A lone tyrosine stood among the aliphatic, polar and charged side chains of a helical site on the target, a sigma-70 family RNA polymerase sigma factor from Clostridiaceae. A 92-residue minibinder faced this site mainly through its first and fourth helices. All structures and outcomes here were predicted by computation, and none was verified by measurement.

Target sequence: MELENSTTVNSKIEVVNFKTLSKDSFAELILENKVSLYRLSKSILKTEADVQDAISETIIKAYTNIHKLKAMNSFKPWIMKILVNECYSIIKKHKKIELTDDFTAYEGSYEDKTDDNLMFYVNQLKEEFKSVIILFYYDDISIKNISKILNLSEGTVKSRLSRAKVKLKVMMEENSGGDSFE

Starting binder, the first incumbent: MRAEELALLLLEALLSLAALRGFGKDDEEEIRDFLRERMGDAIDADEIARKFMRAVREDDEEEQQERLREVYRDLKDFLKRGGYRPIYSDDR

Structure prediction before any mutation:
């Protein structure tokens, strides 16, 4: 009768009880896309609280619906679509509140970087042009995926990008004396 | 770190654990231990674990979403009322 062998179990129990997230887990998928989610939501919504609420709702909906996703390489456009929908839902709620209490112009603006004059002008675009520019030039998302995210035809995405570039060129020329945007 | 940011990180971690593990009956204790390990007394780990497990076991999609929204709101409320402080700010 000896008890000494029972004391060597500690390291084995610690290894077995350790809870870590794997590379293919939901956490990894969210982490890989977190910067893109944050950047776009900040460009649409005014306050950090609204940004966090849009992201939390997006993550909740992604969790509850990920079983419907056929391919993991489609995760990014899929979750970005959820985010865009949530951002607009929040904007719509704020418009209803403002109508019943106080009406002020809603500014979904992204704070521009000092070394990126383009973002300053992008933030002045109407939402439909701003979204396609940010997704295409800042998030490096293909026209096909932008089409899925915004629920637009690829032709409409291309048209909006072209028109947004023209609008940006005009804004930059009026403000900076003729610099061209290609 | 803002209370909203920390609440979002905790929700993300909880959902990731649920997605990874496919929770069963015994997972409420695991969630409770996870929360206590990371947050100590800043949140009510028992209440959050109970509500979270109820949410992930919900079969109705819209009701599951609403229950998860409640978990997020409760996390925010606990963290705001608890006066979250960094580990290196010990002043009472």
């Amino acid at each position: 009768m000896e008890l000494e062998n029972s004391t060597t179990v500690n390291s084995k129990i610690e290894v077995v009880n350790f809870k870590t997230l794997s590379k293919d887990s939901f956490a990894e998928l969210i982490l890989e896309n977190k910067v893109s989610l944050y950047r776009l939501s900040k460009s649409i919504l005014k306050t950090e609280a609204d940004v966090q609420d849009a992201i939390s709702e997006t993550i909740i909906k992604a969790y509850t619906n990920i079983h419907k996703l056929k391919a993991m390489n489609s995760f990014k456009p899929w979750i970005m679509k959820i985010l865009v929908n949530e951002c607009y839902s929040i904007i719509k709620k704020h418009k209803k509140i403002e109508l019943t209490d106080d009406f002020t112009a809603y500014e979904g603006s992204y704070e521009d970087k000092t070394d990126d004059n383009l973002m300053f002008y992008v933030n002045q675009l109407k939402e439909e042009f701003k979204s396609v520019i940010i997704l295409f030039y800042y998030d490096d998302i293909s026209i096909k995926n932008i089409s899925k995210i915004l629920n637009l035809s690829e032709g409409t995405v291309k048209s909006r990008l072209s028109r947004a570039k023209v609008k940006l060129k005009v804004m930059m020329e009026e403000n900076s004396g003729g610099d061209s945007f290609e | 770190m803002r209370a909203e940011e920390l609440a979002l990180l905790l929700l993300e971690a909880l959902l990731s654990l649920a997605a990874l593990r496919g929770f069963g009956k015994d997972d409420e204790e695991e969630i409770r231990d996870f929360l206590r390990e990371r947050m100590g007394d800043a949140i009510d780990a028992d209440e959050i674990a109970r509500k979270f497990m109820r949410a992930v076991r919900e079969d109705d999609e819209e009701e599951q979403q609403e229950r998860l929204r409640e978990v997020y709101r409760d996390l925010k409320d606990f963290l705001k009322r608890g006066g979250y402080r960094p580990i290196y700010s010990d002043d009472r």

## Mutant 1

The swaps p.Glu12Gly and p.Leu15His altered binder helix 1, where Glu12 had touched target Ile30 and formed a salt bridge with Lys34, and Leu15 had rested against target Tyr63. In this mutant, the predicted interaction was greatly weakened. No reliable binding mode emerged, perhaps because a charge pair was lost as a hydrophobic contact turned polar.

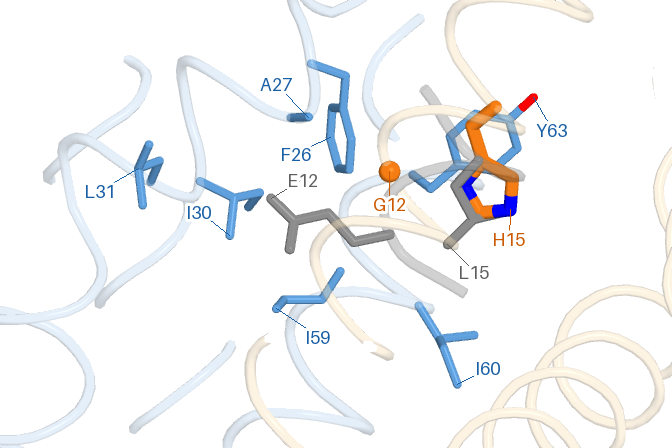
The swaps p.Glu12Gly and p.Leu15His, with old side chains gray, new ones orange, and target residues, including Ile30 and Tyr63, blue. Dashes in these pictures mark polar contacts in a single prediction; the discussion ignores those that don't recur across predictions.

## Mutant 2

Here p.Arg21Glu changed a residue with no lasting target contact, and p.Arg69Ala removed a salt bridge from helix 4 to target Glu57. Calculations indicated that the pair strongly disfavored complex formation. The binder could not be placed with confidence, plausibly because Glu57 had lost its partner.

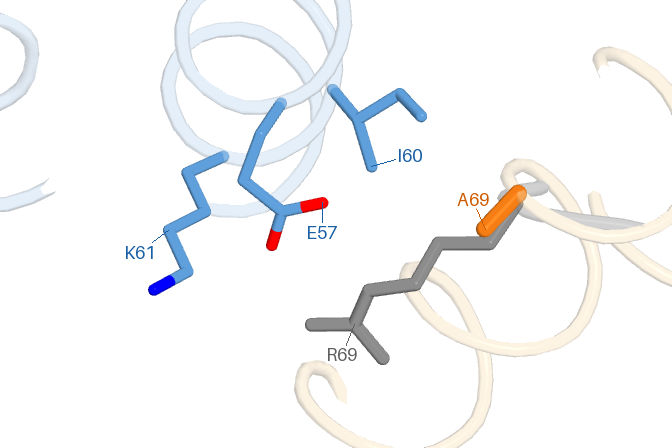
The p.Arg69Ala swap, overlaid on the incumbent's pose, near target Glu57 and Lys61.

## Mutant 3

The swap p.Leu15Tyr enlarged a neighbor of target Tyr63, while p.Gln65Asp replaced a glutamine that had touched target Ile60 and Lys61 and hydrogen-bonded to Thr64. Together they seemed to diminish predicted affinity sharply. No dependable complex formed; the ring may have been too bulky, or the carboxylate ill suited to nonpolar Ile60.

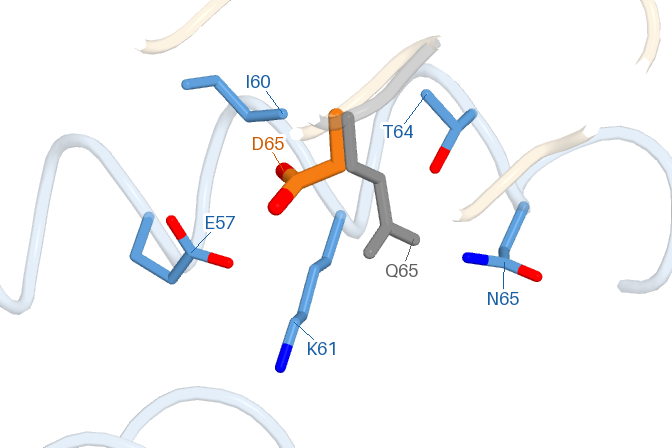
The p.Gln65Asp swap, overlaid on the incumbent's pose, near target Ile60, Lys61 and Thr64.

## Mutant 4

This mutant combined p.Ser16Ile, p.Leu20Arg and p.Gln65Ala. Binder Ser16 had touched target Ala27, Leu20 had lacked a steady partner, and Gln65 had hydrogen-bonded to target Thr64. The swaps rendered the binder more potent at binding in the model, and it became the incumbent. Ile16 covered target Ala27 and Leu31, Arg20 reached Ala27, and Ala65 only grazed target Ile60 and Thr64. Added hydrophobic contact may have outweighed the lost hydrogen bond, though no swap was tested alone.

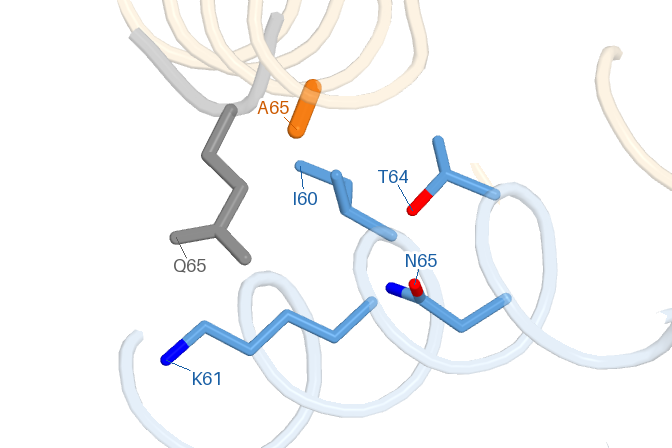
The p.Gln65Ala swap beside target Ile60 and Thr64.

## Mutant 5

The swaps p.Leu9Tyr and p.Gly22Ala changed residues that had brushed target Lys34 and Lys23, respectively, and p.Glu12Gly removed the salt bridge to Lys34. The modelled interaction was severely weakened, with no trustworthy pose. Glycine probably cost both the charge pair and some helix stability.

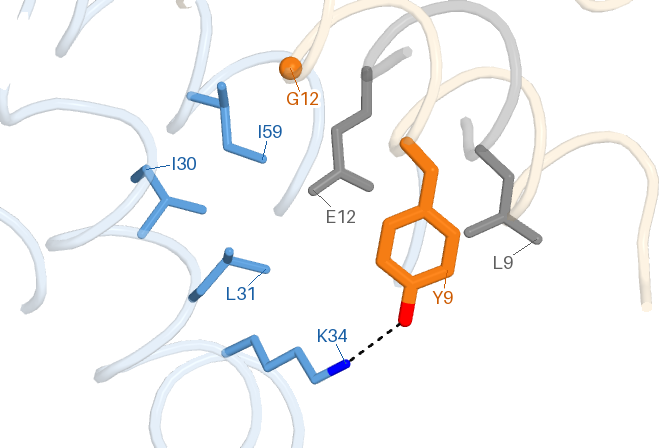
The swaps p.Glu12Gly and p.Leu9Tyr near target Ile30 and Lys34.

## Mutant 6

With p.Leu15Met and p.Arg69Lys, the binder kept a hydrophobic residue where it had met target Ile59 and Tyr63, and a positive charge where it had met target Glu57. Calculations indicated that these swaps heavily disfavored complex formation. No convincing pose remained, suggesting that side-chain shape mattered at one or both positions.

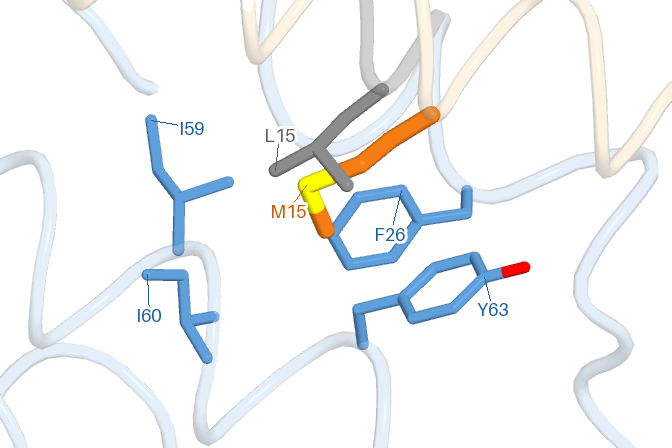
The p.Leu15Met swap beside target Ile59 and Tyr63.

## Mutant 7

Next came p.Arg2Gln, p.Glu61Lys and p.Tyr72His. Binder Arg2 had touched target Glu48, Glu61 had bonded to target His67 and Lys68, and Tyr72 had hydrogen-bonded to target Asp53. The trio seemed to diminish computed affinity. The binder shifted: Gln2 lost steady contact, its Lys61 skimmed target Thr64, and His72 hydrogen-bonded to target Ser56. Reversing the charge opposite Lys68 likely contributed.

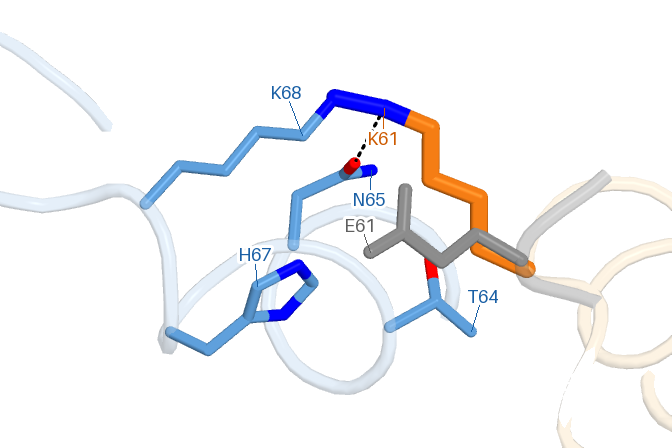
The p.Glu61Lys swap near target Thr64, His67 and Lys68.

## Mutant 8

The swaps p.Glu5Ser, p.Glu61His and p.Leu68Met replaced partners of target Gln52, Lys68 and Ile60, respectively. They rendered the binder far less potent in predicted binding. Ser5 kept its contact, His61 hydrogen-bonded to target His67 and the Thr64 backbone, and Met68 lay against target Ile60 and Tyr63. These contacts apparently could not replace the salt bridge to Lys68.

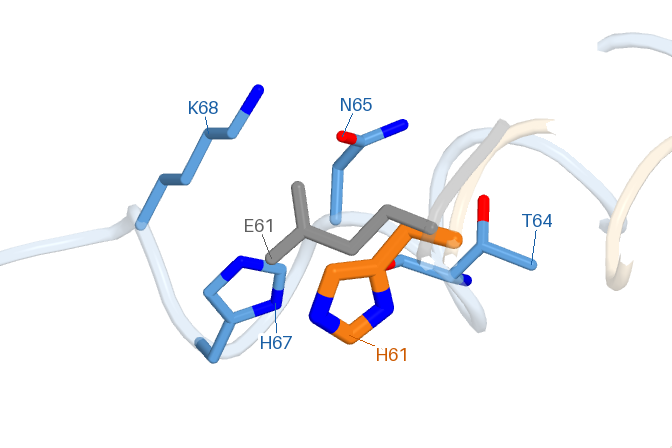
The p.Glu61His swap near target Thr64, His67 and Lys68.

## Mutant 9

Neither p.Ile43Val, in a loop, nor p.Asp77Arg, in helix 4, changed a residue in steady contact with the target. In this mutant, the predicted interaction was strengthened, and both swaps were carried forward. The new residues also stayed clear of the target, and binder Arg20 left target Ala27, so the contacts did not explain the gain.

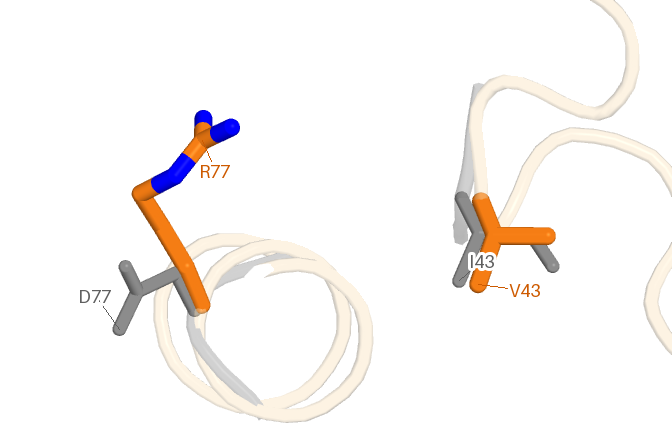
The swaps p.Ile43Val and p.Asp77Arg, with no target residue close enough to draw.

## Mutant 10

This mutant carried p.Leu15Val, p.Ala19Tyr and p.Glu61Leu. Binder Leu15 had met target Ile59 and Tyr63, Ala19 had nestled against target Lys23 and Phe26, and Glu61 had paired with target Lys68. Calculations indicated that the set strongly disfavored complex formation. No pose was credible; crowding at position 19, shorter reach at 15 and the lost charge were all possible causes.

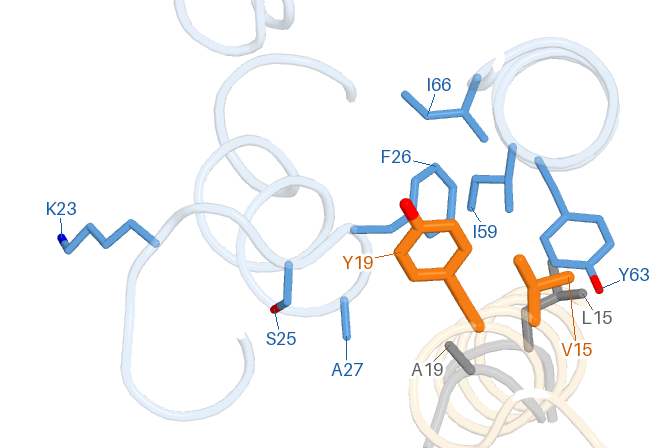
The swaps p.Ala19Tyr and p.Leu15Val near target Phe26, Ile59 and Tyr63.

## Mutant 11

The swaps p.Glu12Phe and p.Ala19Phe put aromatic rings where the binder had contacted target Ile30 and Lys34, and Lys23 and Phe26. They seemed to diminish modelled affinity greatly. The binder found no reliable placement, perhaps because the rings held helix 1 away from the target.

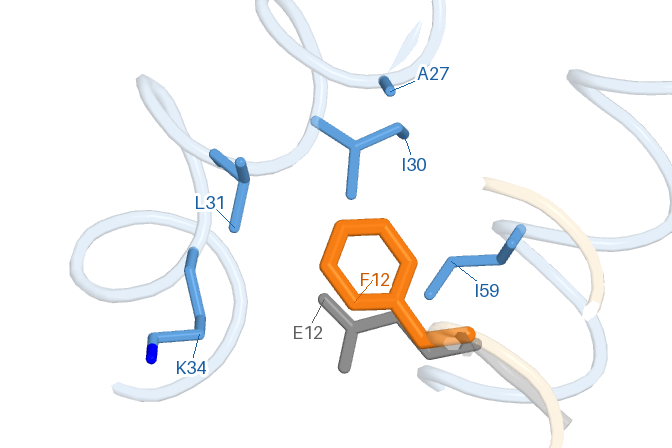
The p.Glu12Phe swap beside target Ile30, Leu31 and Lys34.

## Mutant 12

Here p.Val56Ala shortened a helix 3 residue that had grazed target Tyr63, and p.Glu61Pro removed the partner of target Lys68. The pair rendered the binder less potent in computed binding. Ala56 made no steady contact, and Pro61 leaned on target Thr64. The missing salt bridge was again a likely cost.

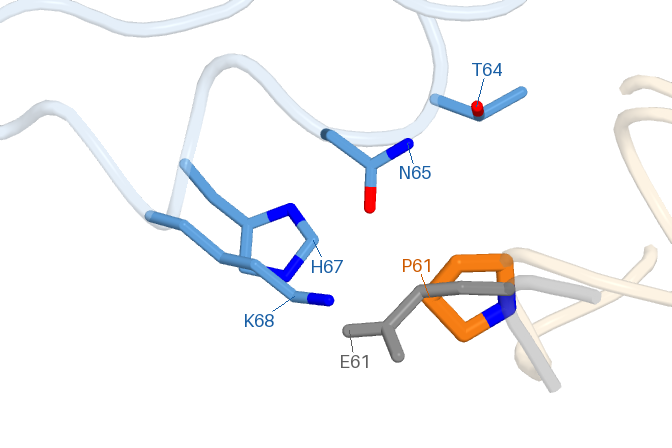
The p.Glu61Pro swap near target Thr64 and Lys68.

## Mutant 13

Helix 1 received p.Glu4Asn, p.Glu12Leu and p.Leu15Phe. Binder Glu4 had touched target Ala49 and Gln52, Glu12 had paired with target Lys34, and Leu15 had met target Ile59 and Tyr63. The predicted interaction was much weakened. Asn4 hydrogen-bonded to target Asp53 and Phe15 kept both neighbors, but Leu12 held only target Ile30. Hydrophobic contact alone may have been insufficient at position 12.

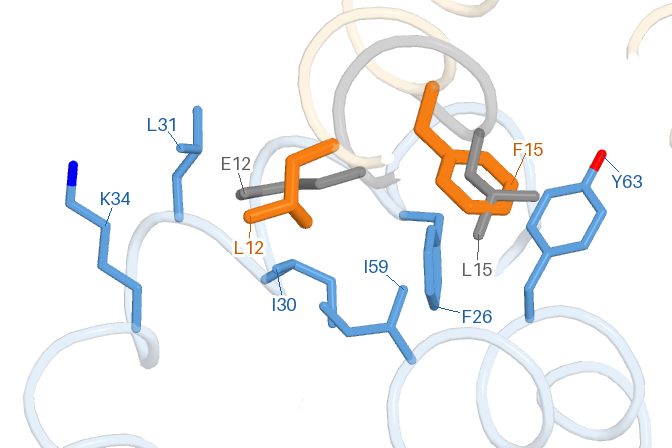
The swaps p.Glu12Leu and p.Leu15Phe near target Ile30, Lys34 and Tyr63.

## Mutant 14

The swaps were p.Arg20Gln, p.Leu68Val and p.Arg69Met. Binder Arg20 had brushed target Asp24, Leu68 had covered target Ile60 and Tyr63, and Arg69 had paired with target Glu57. Calculations indicated that they heavily disfavored complex formation. The pose was unresolved; methionine could not supply the charge, and valine probably lacked leucine's reach.

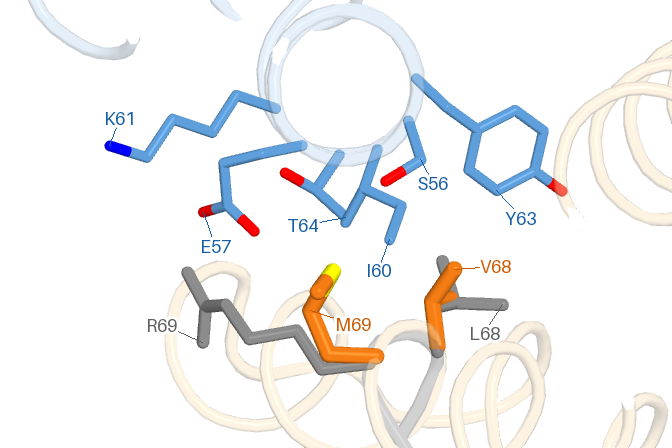
The swaps p.Arg69Met and p.Leu68Val, overlaid on the incumbent's pose, near target Glu57, Ile60 and Tyr63.

## Mutant 15

The swaps p.Glu5Gln and p.Glu61His changed partners of target Gln52 and Lys68, while p.Gln64Asn shortened a residue lying on target Tyr63 and Thr64. They seemed to diminish predicted affinity steeply. Gln5 kept its contact, Asn64 lost Tyr63, and His61 engaged target His67 and the Thr64 backbone. As in mutant 8, histidine appeared a poor substitute for a carboxylate.

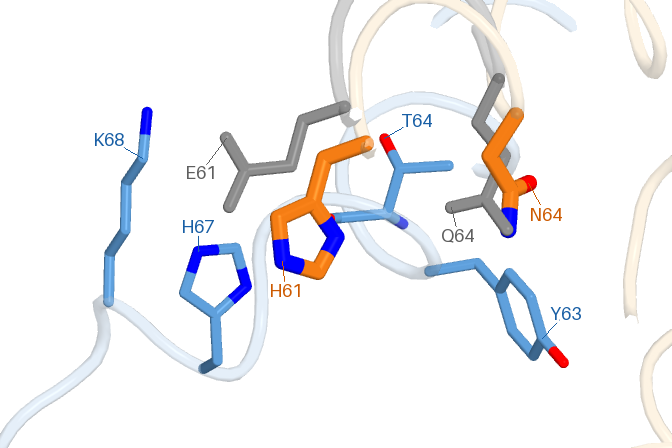
The swaps p.Glu61His and p.Gln64Asn near target Tyr63, Thr64, His67 and Lys68.

## Mutant 16

With p.Ile16Gly, the binder gave up a side chain touching target Ala27 and Leu31, and p.Ala19Val enlarged one facing target Lys23 and Phe26. This rendered the binder far less potent at binding in the model. No dependable pose emerged. Both new residues suit helices less well than the old, which may have compounded the altered packing.

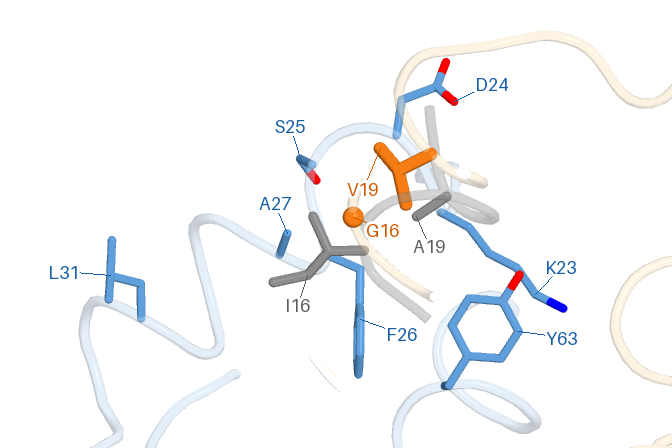
The swaps p.Ala19Val and p.Ile16Gly near target Phe26, Ala27 and Leu31.

## Mutant 17

This mutant combined p.Met1Ala, p.Leu8Ala and p.Pro86Gly. Of the old residues, only Leu8 had steadily touched the target, at Gln52, Ile55 and Ser56. The predicted interaction was strengthened, and the mutant became the incumbent. Ala1 met target Glu48, Ala8 retained only Gln52, and Arg20 returned to target Ala27. These small changes offered no clear explanation.

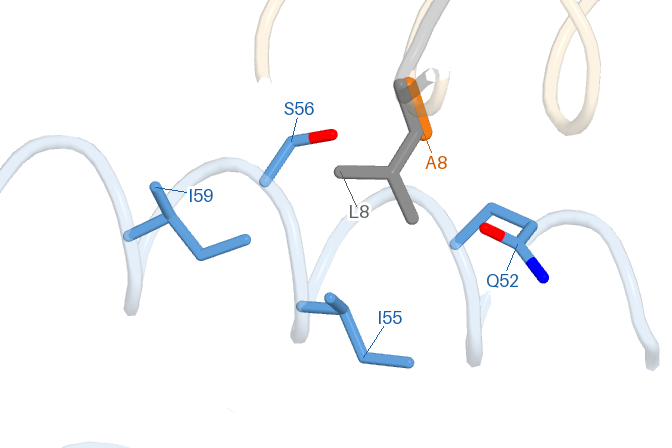
The p.Leu8Ala swap beside target Gln52, Ile55 and Ser56.

## Mutant 18

The swaps p.Glu5Lys and p.Ala8Met changed two neighbors of target Gln52, the first also near target Glu48, and p.Ala19Leu enlarged the residue against target Lys23 and Phe26. Calculations indicated that they strongly disfavored complex formation. Lys5 kept Gln52, Met8 recovered the former leucine's contacts, and Leu19 traded Lys23 for target Tyr63. Binder Arg20 lost target Ala27, so extra bulk may have displaced helix 1.

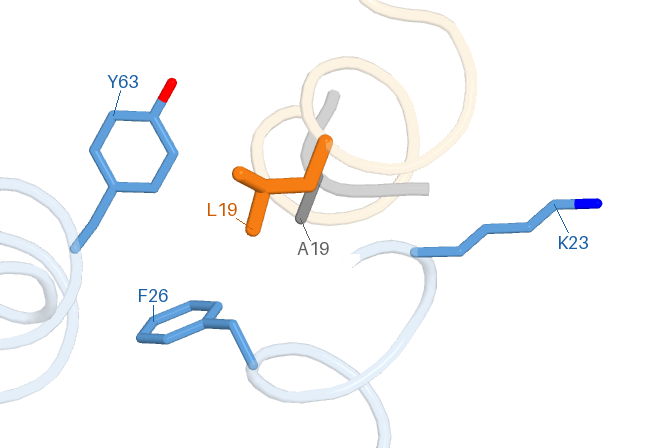
The p.Ala19Leu swap near target Lys23, Phe26 and Tyr63.

## The final design

Mutant 17 was the best overall, with far better predicted binding than the start and a confidently modelled interface. It carried p.Met1Ala, p.Leu8Ala, p.Ser16Ile, p.Leu20Arg, p.Ile43Val, p.Gln65Ala, p.Asp77Arg and p.Pro86Gly.

Final sequence: ARAEELAALLLEALLILAARRGFGKDDEEEIRDFLRERMGDAVDADEIARKFMRAVREDDEEEQAERLREVYRDLKRFLKRGGYRGIYSDDR

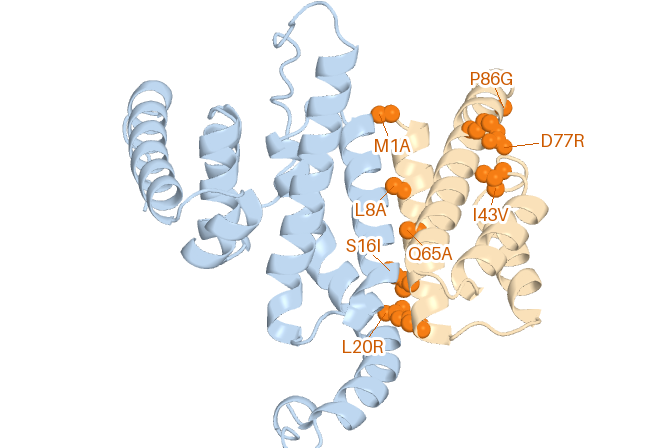
The final complex, with the target pale blue, the binder pale orange, and side chains differing from the start as orange spheres.

## What the target wanted

The predictions favored a closely fitted hydrophobic center: binder Leu15 on target Tyr63, Leu11 and Leu68 on target Ile60, Ile16 on target Ala27 and Leu31, and a small Ala19 against target Lys23 and Phe26. Around it, they favored matched charges, with binder Glu12, Glu61, Arg69 and Lys76 opposite target Lys34, Lys68, Glu57 and Asp53, respectively, and binder Tyr72 hydrogen-bonded to Asp53. Leu11 and Lys76 were never varied, and alanine sufficed at binder positions 8 and 65.

The predictions disfavored every mutant that enlarged binder Ala19 or replaced Glu12, Leu15, Glu61, Leu68 or Arg69, even conservatively. Because swaps always came in groups, each position's role remained an inference, but the pattern argued against breaking those salt bridges, adding bulk beside target Phe26, or placing glycine on the binding face of helix 1.